The target is a soluble P-type ATPase from bacteria.

Target sequence: MIRIEIPGTGPVNIQNVIFDYNGTIAADGCLLDGVGPAMNRLAHRLDFHVVTADTFGSVREQLEGVKAEVVLISNQEQDQKKLDVLKHIGSETTMAVGNGVNDALMLKHARLGVAVLGEEGMALPALMSADVMIRHILDLFAFFENPKRLIATLRN

Starting binder sequence: SEENTDGMSDKGLVKLAREIIAEIKKLIKQLKNKDEEVKKILKIANQFRELLDASVDKKGKVSKLTRAELKKMIKHARQFKKIAEEKLAAEQ

Modelled complex:
Amino acid sequence: MIRIEIPGTGPVNIQNVIFDYNGTIAADGCLLDGVGPAMNRLAHRLDFHVVTADTFGSVREQLEGVKAEVVLISNQEQDQKKLDVLKHIGSETTMAVGNGVNDALMLKHARLGVAVLGEEGMALPALMSADVMIRHILDLFAFFENPKRLIATLRN
Amino acid sequence: SEENTDGMSDKGLVKLAREIIAEIKKLIKQLKNKDEEVKKILKIANQFRELLDASVDKKGKVSKLTRAELKKMIKHARQFKKIAEEKLAAEQ
Repeated sequence: MIRIEIPGTGPVNIQNVIFDYNGTIAADGCLLDGVGPAMNRLAHRLDFHVVTADTFGSVREQLEGVKAEVVLISNQEQDQKKLDVLKHIGSETTMAVGNGVNDALMLKHARLGVAVLGEEGMALPALMSADVMIRHILDLFAFFENPKRLIATLRN
Repeated sequence: SEENTDGMSDKGLVKLAREIIAEIKKLIKQLKNKDEEVKKILKIANQFRELLDASVDKKGKVSKLTRAELKKMIKHARQFKKIAEEKLAAEQ
């Protein structure tokens, strides 16, 4: 659990982090460098979940040795399916991380929604649904080590 | 520090959003090096402007964006403006 003190809002407790796969933590089906090690370093504090349709069948191989739960969803109604996963895990203690149109519902309903301006870009609906925008996925993991950076972003 | 949005009217928020978006585009136009991040920011700035224009009627009344969504747009636009400013400063 990571506790974040937000002026004007009060304390925010994050126990779970849900990631979309492609466009958020992966490019072209391949996990981005540094993501696996960062999740493993933080797994004693946070529960990591990766939500994906896994149309290429490679996510489990790519996440081998990574302390994260893989949640497979159908290709149909991905936006609603991602929201359903968020609600099952518990929205009030969960940060959601995504970049695409099908992430917007999950980002909006999470305790904290994070949109990533990654290599594949960022959909406007994801950005408008999120509380915070980050430039690179590794900035998220650096934030967990220094939560005051996120507080400064959320203050206004 | 940046302008406080809590006391602004909806029309004031629209005006502020338009000003920040215009400033982002102006900063990007001055950049000699338009890397992939700059191209993404410009695309988003254009999308913000299109969404804002579609959401405001002829009288300036906001009908398709909530006050909270306007504040979000302003918050994100300020982050993009800061990125563009940093890139321009790095070229100086």

All structures here are computed, and every gain, loss or lack of change is a prediction rather than a measurement.

## Mutant 1: E36N

Q: Binder residue E36, in helix 2, has no lasting contact with the target. What does E36N do to the starting design?

A: Predicted binding is about the same, so the starting design remains the current lead. N36 does not engage the target either, which probably explains why removing the charge matters so little.

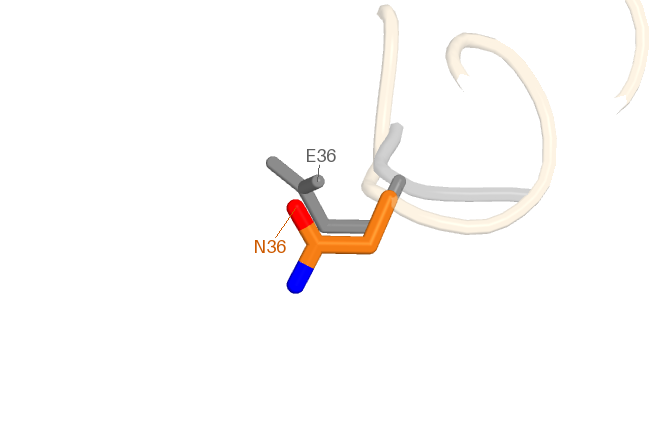
E36N, with the old side chain in gray and the new one in orange; target residues, blue in close-ups, are too distant to be drawn here. Each close-up shows one of several predicted models, with close polar atoms joined by dashes; the text counts only contacts that most of the models share.

## Mutant 2: E37R

Q: Next along helix 2, the binder's E37 forms a salt bridge with target R135. What happens when E37R reverses its charge?

A: The replacement is predicted to diminish binding greatly and is dropped. The mutant cannot be placed reliably on the target, so its contacts are unknown. A likely cause is that an attractive charge pair gives way to repulsion between arginines.

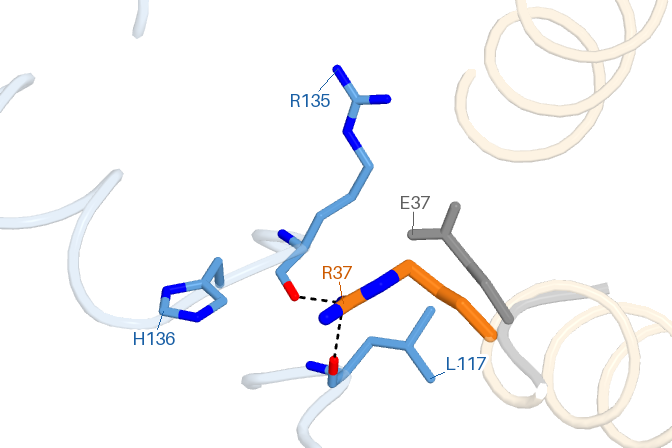
E37R, shown with target L117, R135 and H136.

## Mutant 3: F48M

Q: F48, in the binder's helix 2, rests against the hydrophobic target residues L124, L127 and M128. How does F48M fare?

A: Predicted binding is stronger, and this mutant becomes the current lead. M48 only grazes target L124, while binder I44 gains a contact with target M122. Trading a rigid ring for a flexible chain may let the helix settle more comfortably, though the contacts alone do not clearly explain the gain.

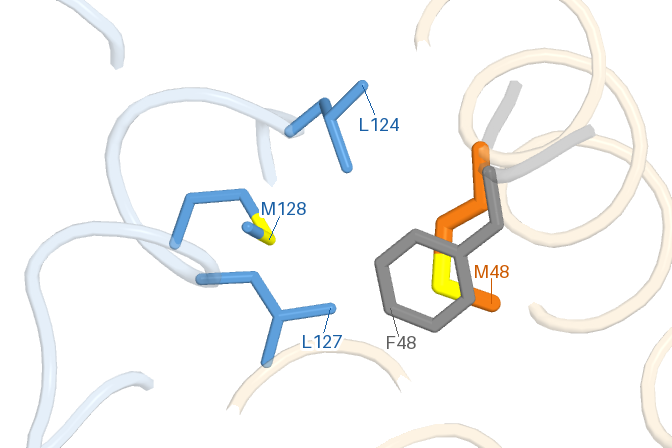
F48M, shown with target L124, L127 and M128.

## Mutant 4: E37R alongside M48

Q: With F48M in place, binder E37 still pairs with target R135. What does E37R do in this setting?

A: This mutant is far less likely to bind, by the model, and E37 stays. R37 lies against target L117 and R135 and hydrogen-bonds to their backbones, and binder K87 is no longer near the like charge of R135. These seemingly helpful changes apparently cannot make up for losing the salt bridge and putting a positive side chain in its place.

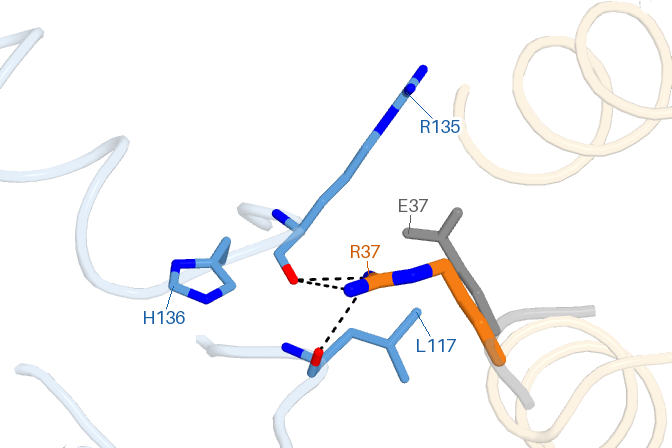
E37R in the binder carrying M48, with target L117, R135 and H136.

## Mutant 5: I83Y

Q: I83, in the binder's helix 3, leans on target R135. What comes of I83Y, which introduces an aromatic ring with a hydroxyl group?

A: Predicted affinity is much lower, so the current lead keeps I83. Y83 touches target M133 as well as R135, while binder K40 picks up target E119 and binder H76 picks up target V132. Added contacts need not mean a better fit: the bulky ring may nudge the helices into a less suitable position.

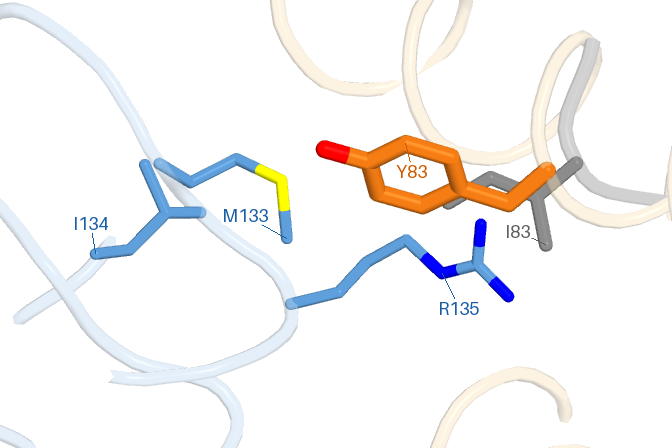
I83Y, shown with target M133, I134 and R135.

## Mutant 6: K75S

Q: In the current lead, K75 of helix 3 hydrogen-bonds to the backbone of target D131 and touches target N156. What is the effect of shortening it with K75S?

A: The replacement is computed to be neutral and is not carried forward. S75 loses those contacts and just brushes target T153, while binder H76 gains contact with target V132. The lysine's hydrogen bond seems dispensable, perhaps because water can satisfy the same backbone group.

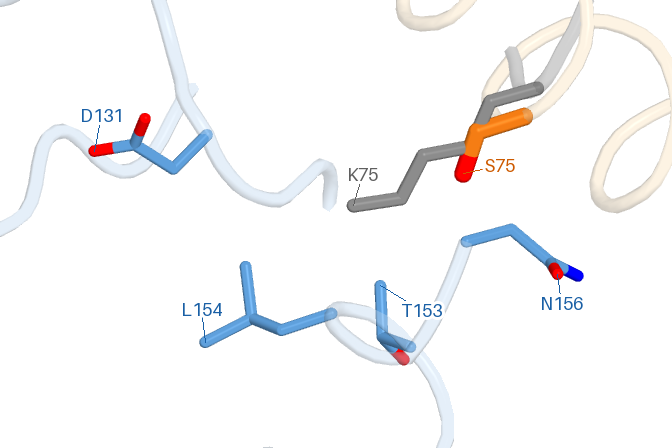
K75S, shown with target D131, T153, L154 and N156.

## Mutant 7: E2N

Q: E2, in a loop at the binder's N-terminus, makes a hydrogen bond with target N156. How does E2N compare?

A: Predicted affinity is essentially unchanged, and the current lead stands. N2 has no persistent partner on the target. Chain ends tend to be mobile, so the original hydrogen bond probably contributes little.

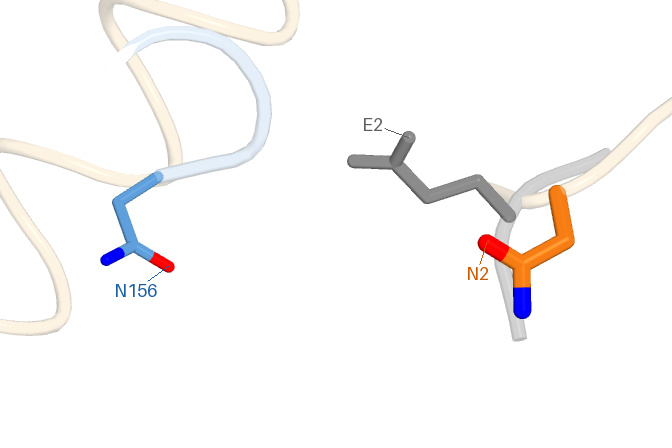
E2N, shown with target N156.

## Mutant 8: K40L

Q: The binder's K40, in helix 2, lies along target L117 and G121 and hydrogen-bonds to the backbone of G118. What follows from K40L?

A: By the model, the mutant is about as likely to bind as the current lead, which retains K40. L40 loses the hydrogen bond but still meets L117 and G121. Binder E37 also gains contact with target L117, and binder H76 with target V132. Nonpolar contact with this target loop may be enough, or the new contacts may offset the lost bond.

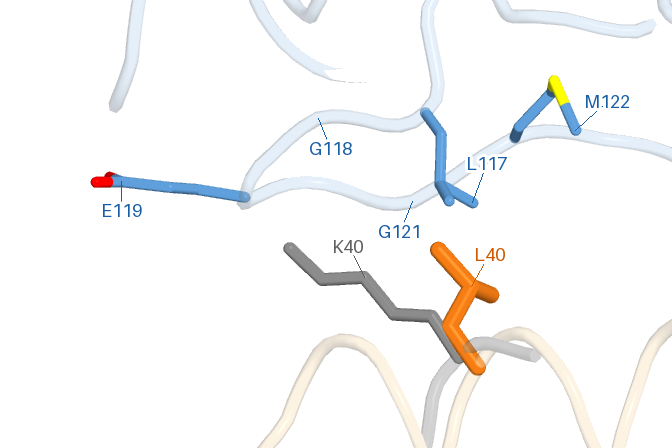
K40L, shown with target L117, G118, E119, G121 and M122.

## Mutant 9: K75E

Q: Binder K75 reaches the backbone of target D131 and sits against target N156. What if K75E makes this position acidic?

A: The replacement is computed to be unfavorable and is set aside. E75 still touches N156 but makes no hydrogen bond to D131. Since serine loses that bond without a predicted cost, the likelier problem is a negative charge near the acidic D131.

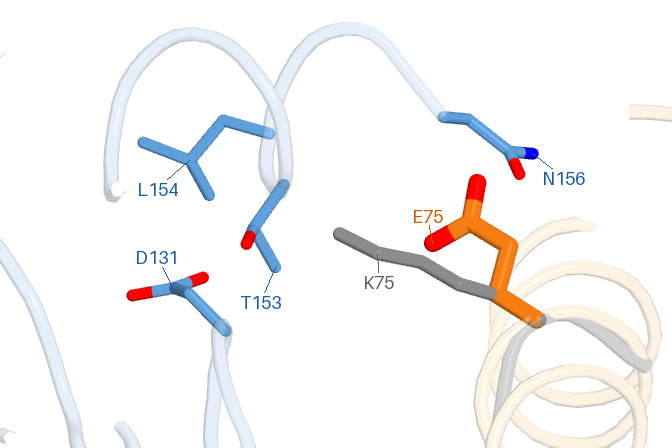
K75E, shown with target D131, T153, L154 and N156.

## Mutant 10: E2D

Q: E2D keeps the charge but shortens the binder loop residue that hydrogen-bonds to target N156. What is the result?

A: Predicted binding holds steady, and E2 is retained. Like asparagine, aspartate here makes no stable contact with the target. Together, these mutants suggest that neither the charge nor the hydrogen bond matters much.

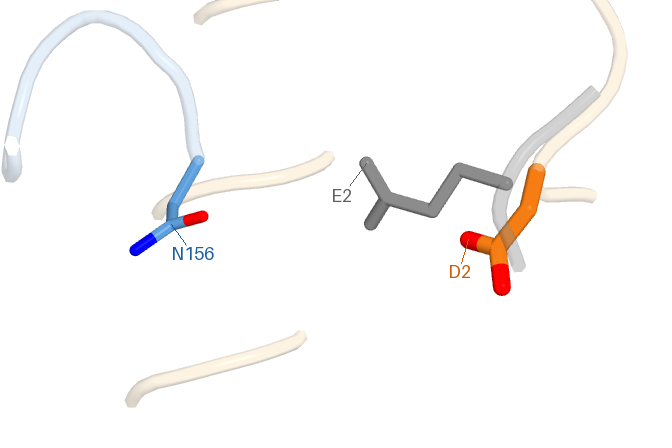
E2D, shown with target N156.

## Mutant 11: I83M

Q: The binder's branched I83 contacts target R135. How does I83M, with an unbranched side chain of similar size, perform?

A: Predicted binding is weaker, so the current lead is unchanged. M83 also contacts R135, leaving no obvious explanation in the contacts. Both methionine and tyrosine reach farther than isoleucine, so its compact, branched shape may simply fit this spot better.

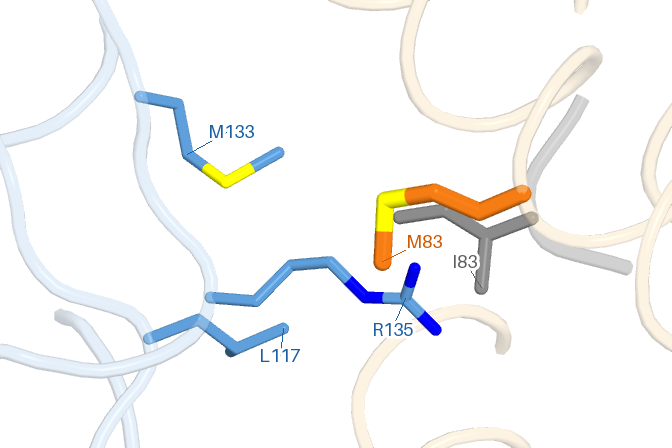
I83M, shown with target L117, M133 and R135.

## Mutant 12: L51M

Q: In the current lead, L51 of helix 2 touches target L124. What does L51M change?

A: The replacement is predicted to leave binding much as it is, and it is not adopted. M51 extends to target M128 while keeping L124. Either hydrophobic side chain seems to suit this patch, with the extra reach perhaps balanced by the cost of ordering a more flexible chain.

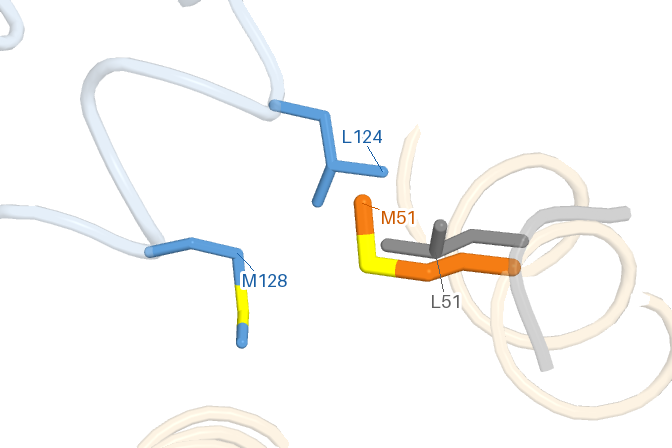
L51M, shown with target L124 and M128.

## Mutant 13: H76F

Q: H76, in the binder's helix 3, sits against target L127 and hydrogen-bonds to its backbone. What happens when H76F makes the ring nonpolar?

A: The replacement is predicted to boost binding and joins F48M in the current lead. F76 nestles against target L127, V132 and M133. Its ring cannot make the old hydrogen bond, and binder Q79 loses both its contact with target M133 and its hydrogen bond to that backbone. Covering this hydrophobic surface probably outweighs the polar interactions given up.

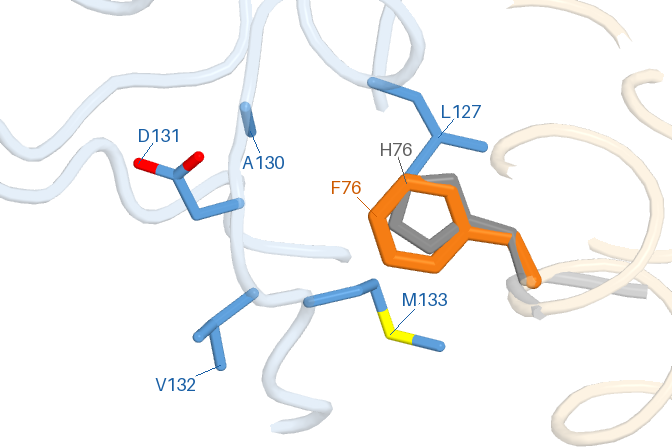
H76F, shown with target L127, A130, D131, V132 and M133.

## Mutant 14: F80R

Q: One turn farther along helix 3, binder F80 presses against target L127 and M133. How does F80R turn out?

A: It is computed to be highly unfavorable, and F80 stays. The model finds no trustworthy bound arrangement, so there are no new contacts to describe. Arginine probably takes away a well-fitting ring while pushing a charge onto a nonpolar surface.

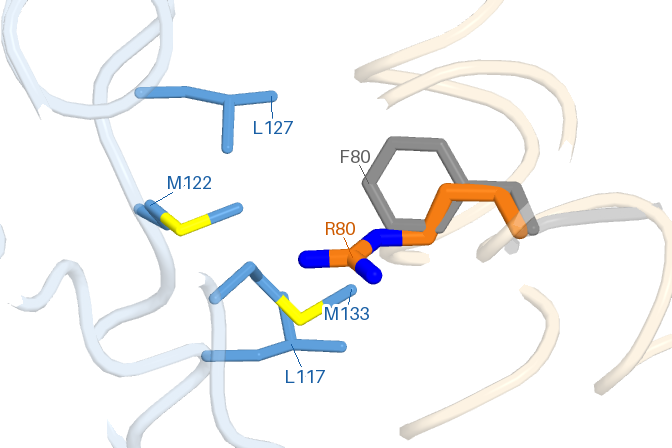
F80R overlaid on the earlier design's pose, with target L117, M122, L127 and M133.

## Mutant 15: Q47N

Q: Q47, in the binder's helix 2, lies next to target L124. What does trimming it by one carbon with Q47N do?

A: There is no appreciable change in predicted affinity, and the current lead keeps Q47. N47 still touches L124, which suggests that the shorter amide can do the same job.

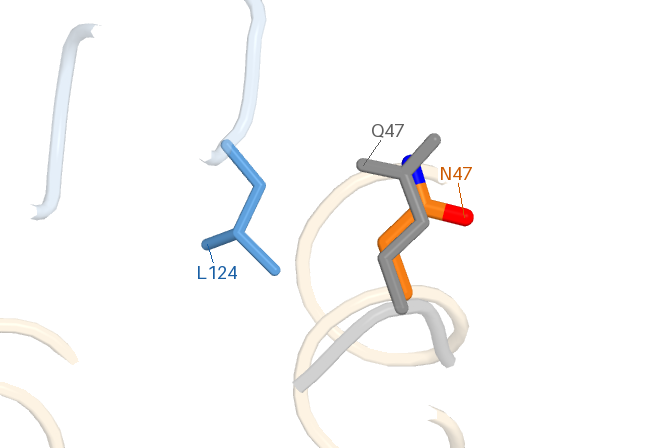
Q47N, shown with target L124.

## The resulting design

The best design overall is mutant 13, which carries F48M and H76F. Its predicted binding is far stronger than that of the starting design, and its interface is modelled with confidence.

Final binder sequence: SEENTDGMSDKGLVKLAREIIAEIKKLIKQLKNKDEEVKKILKIANQMRELLDASVDKKGKVSKLTRAELKKMIKFARQFKKIAEEKLAAEQ

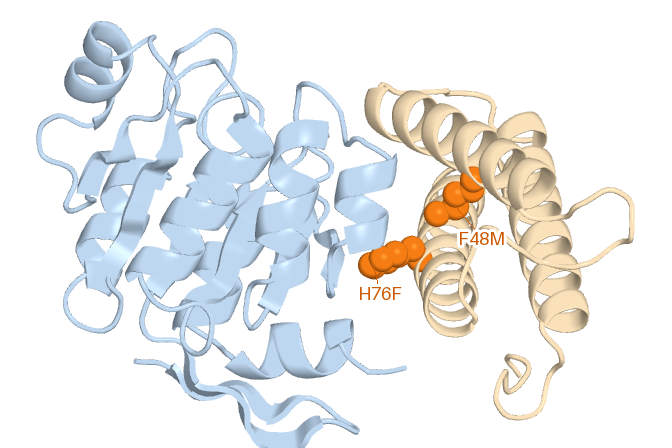
The whole final complex, with the target in pale blue, the binder in pale orange and the side chains from F48M and H76F as orange spheres.

## What this target wants from a binder

The predictions favor nonpolar rings at binder positions 76 and 80, covering the patch formed by target L127, V132 and M133. At target R135, they favor the acidic binder E37 and the compact, branched I83. Binder E86 adds a further salt bridge to R135, though its contribution is untested. At binder position 48, flexible methionine is preferred to phenylalanine despite touching the target less.

The surrounding binder positions look more tolerant. Lysine or leucine serves at 40 beside target L117 and G121, as do glutamine or asparagine at 47 and leucine or methionine at 51 beside target L124. Binder I44 contacts target M122, and binder K72 and M73 contact target M128, but no mutant probes them. The hydrogen bonds from binder E2, K40 and K75 can each be lost at little predicted cost.

Above all, the predictions argue against arginine at binder positions 37 and 80 and tyrosine at 83. Less strongly, they disfavor methionine at 83 and a negative charge at 75, near target D131.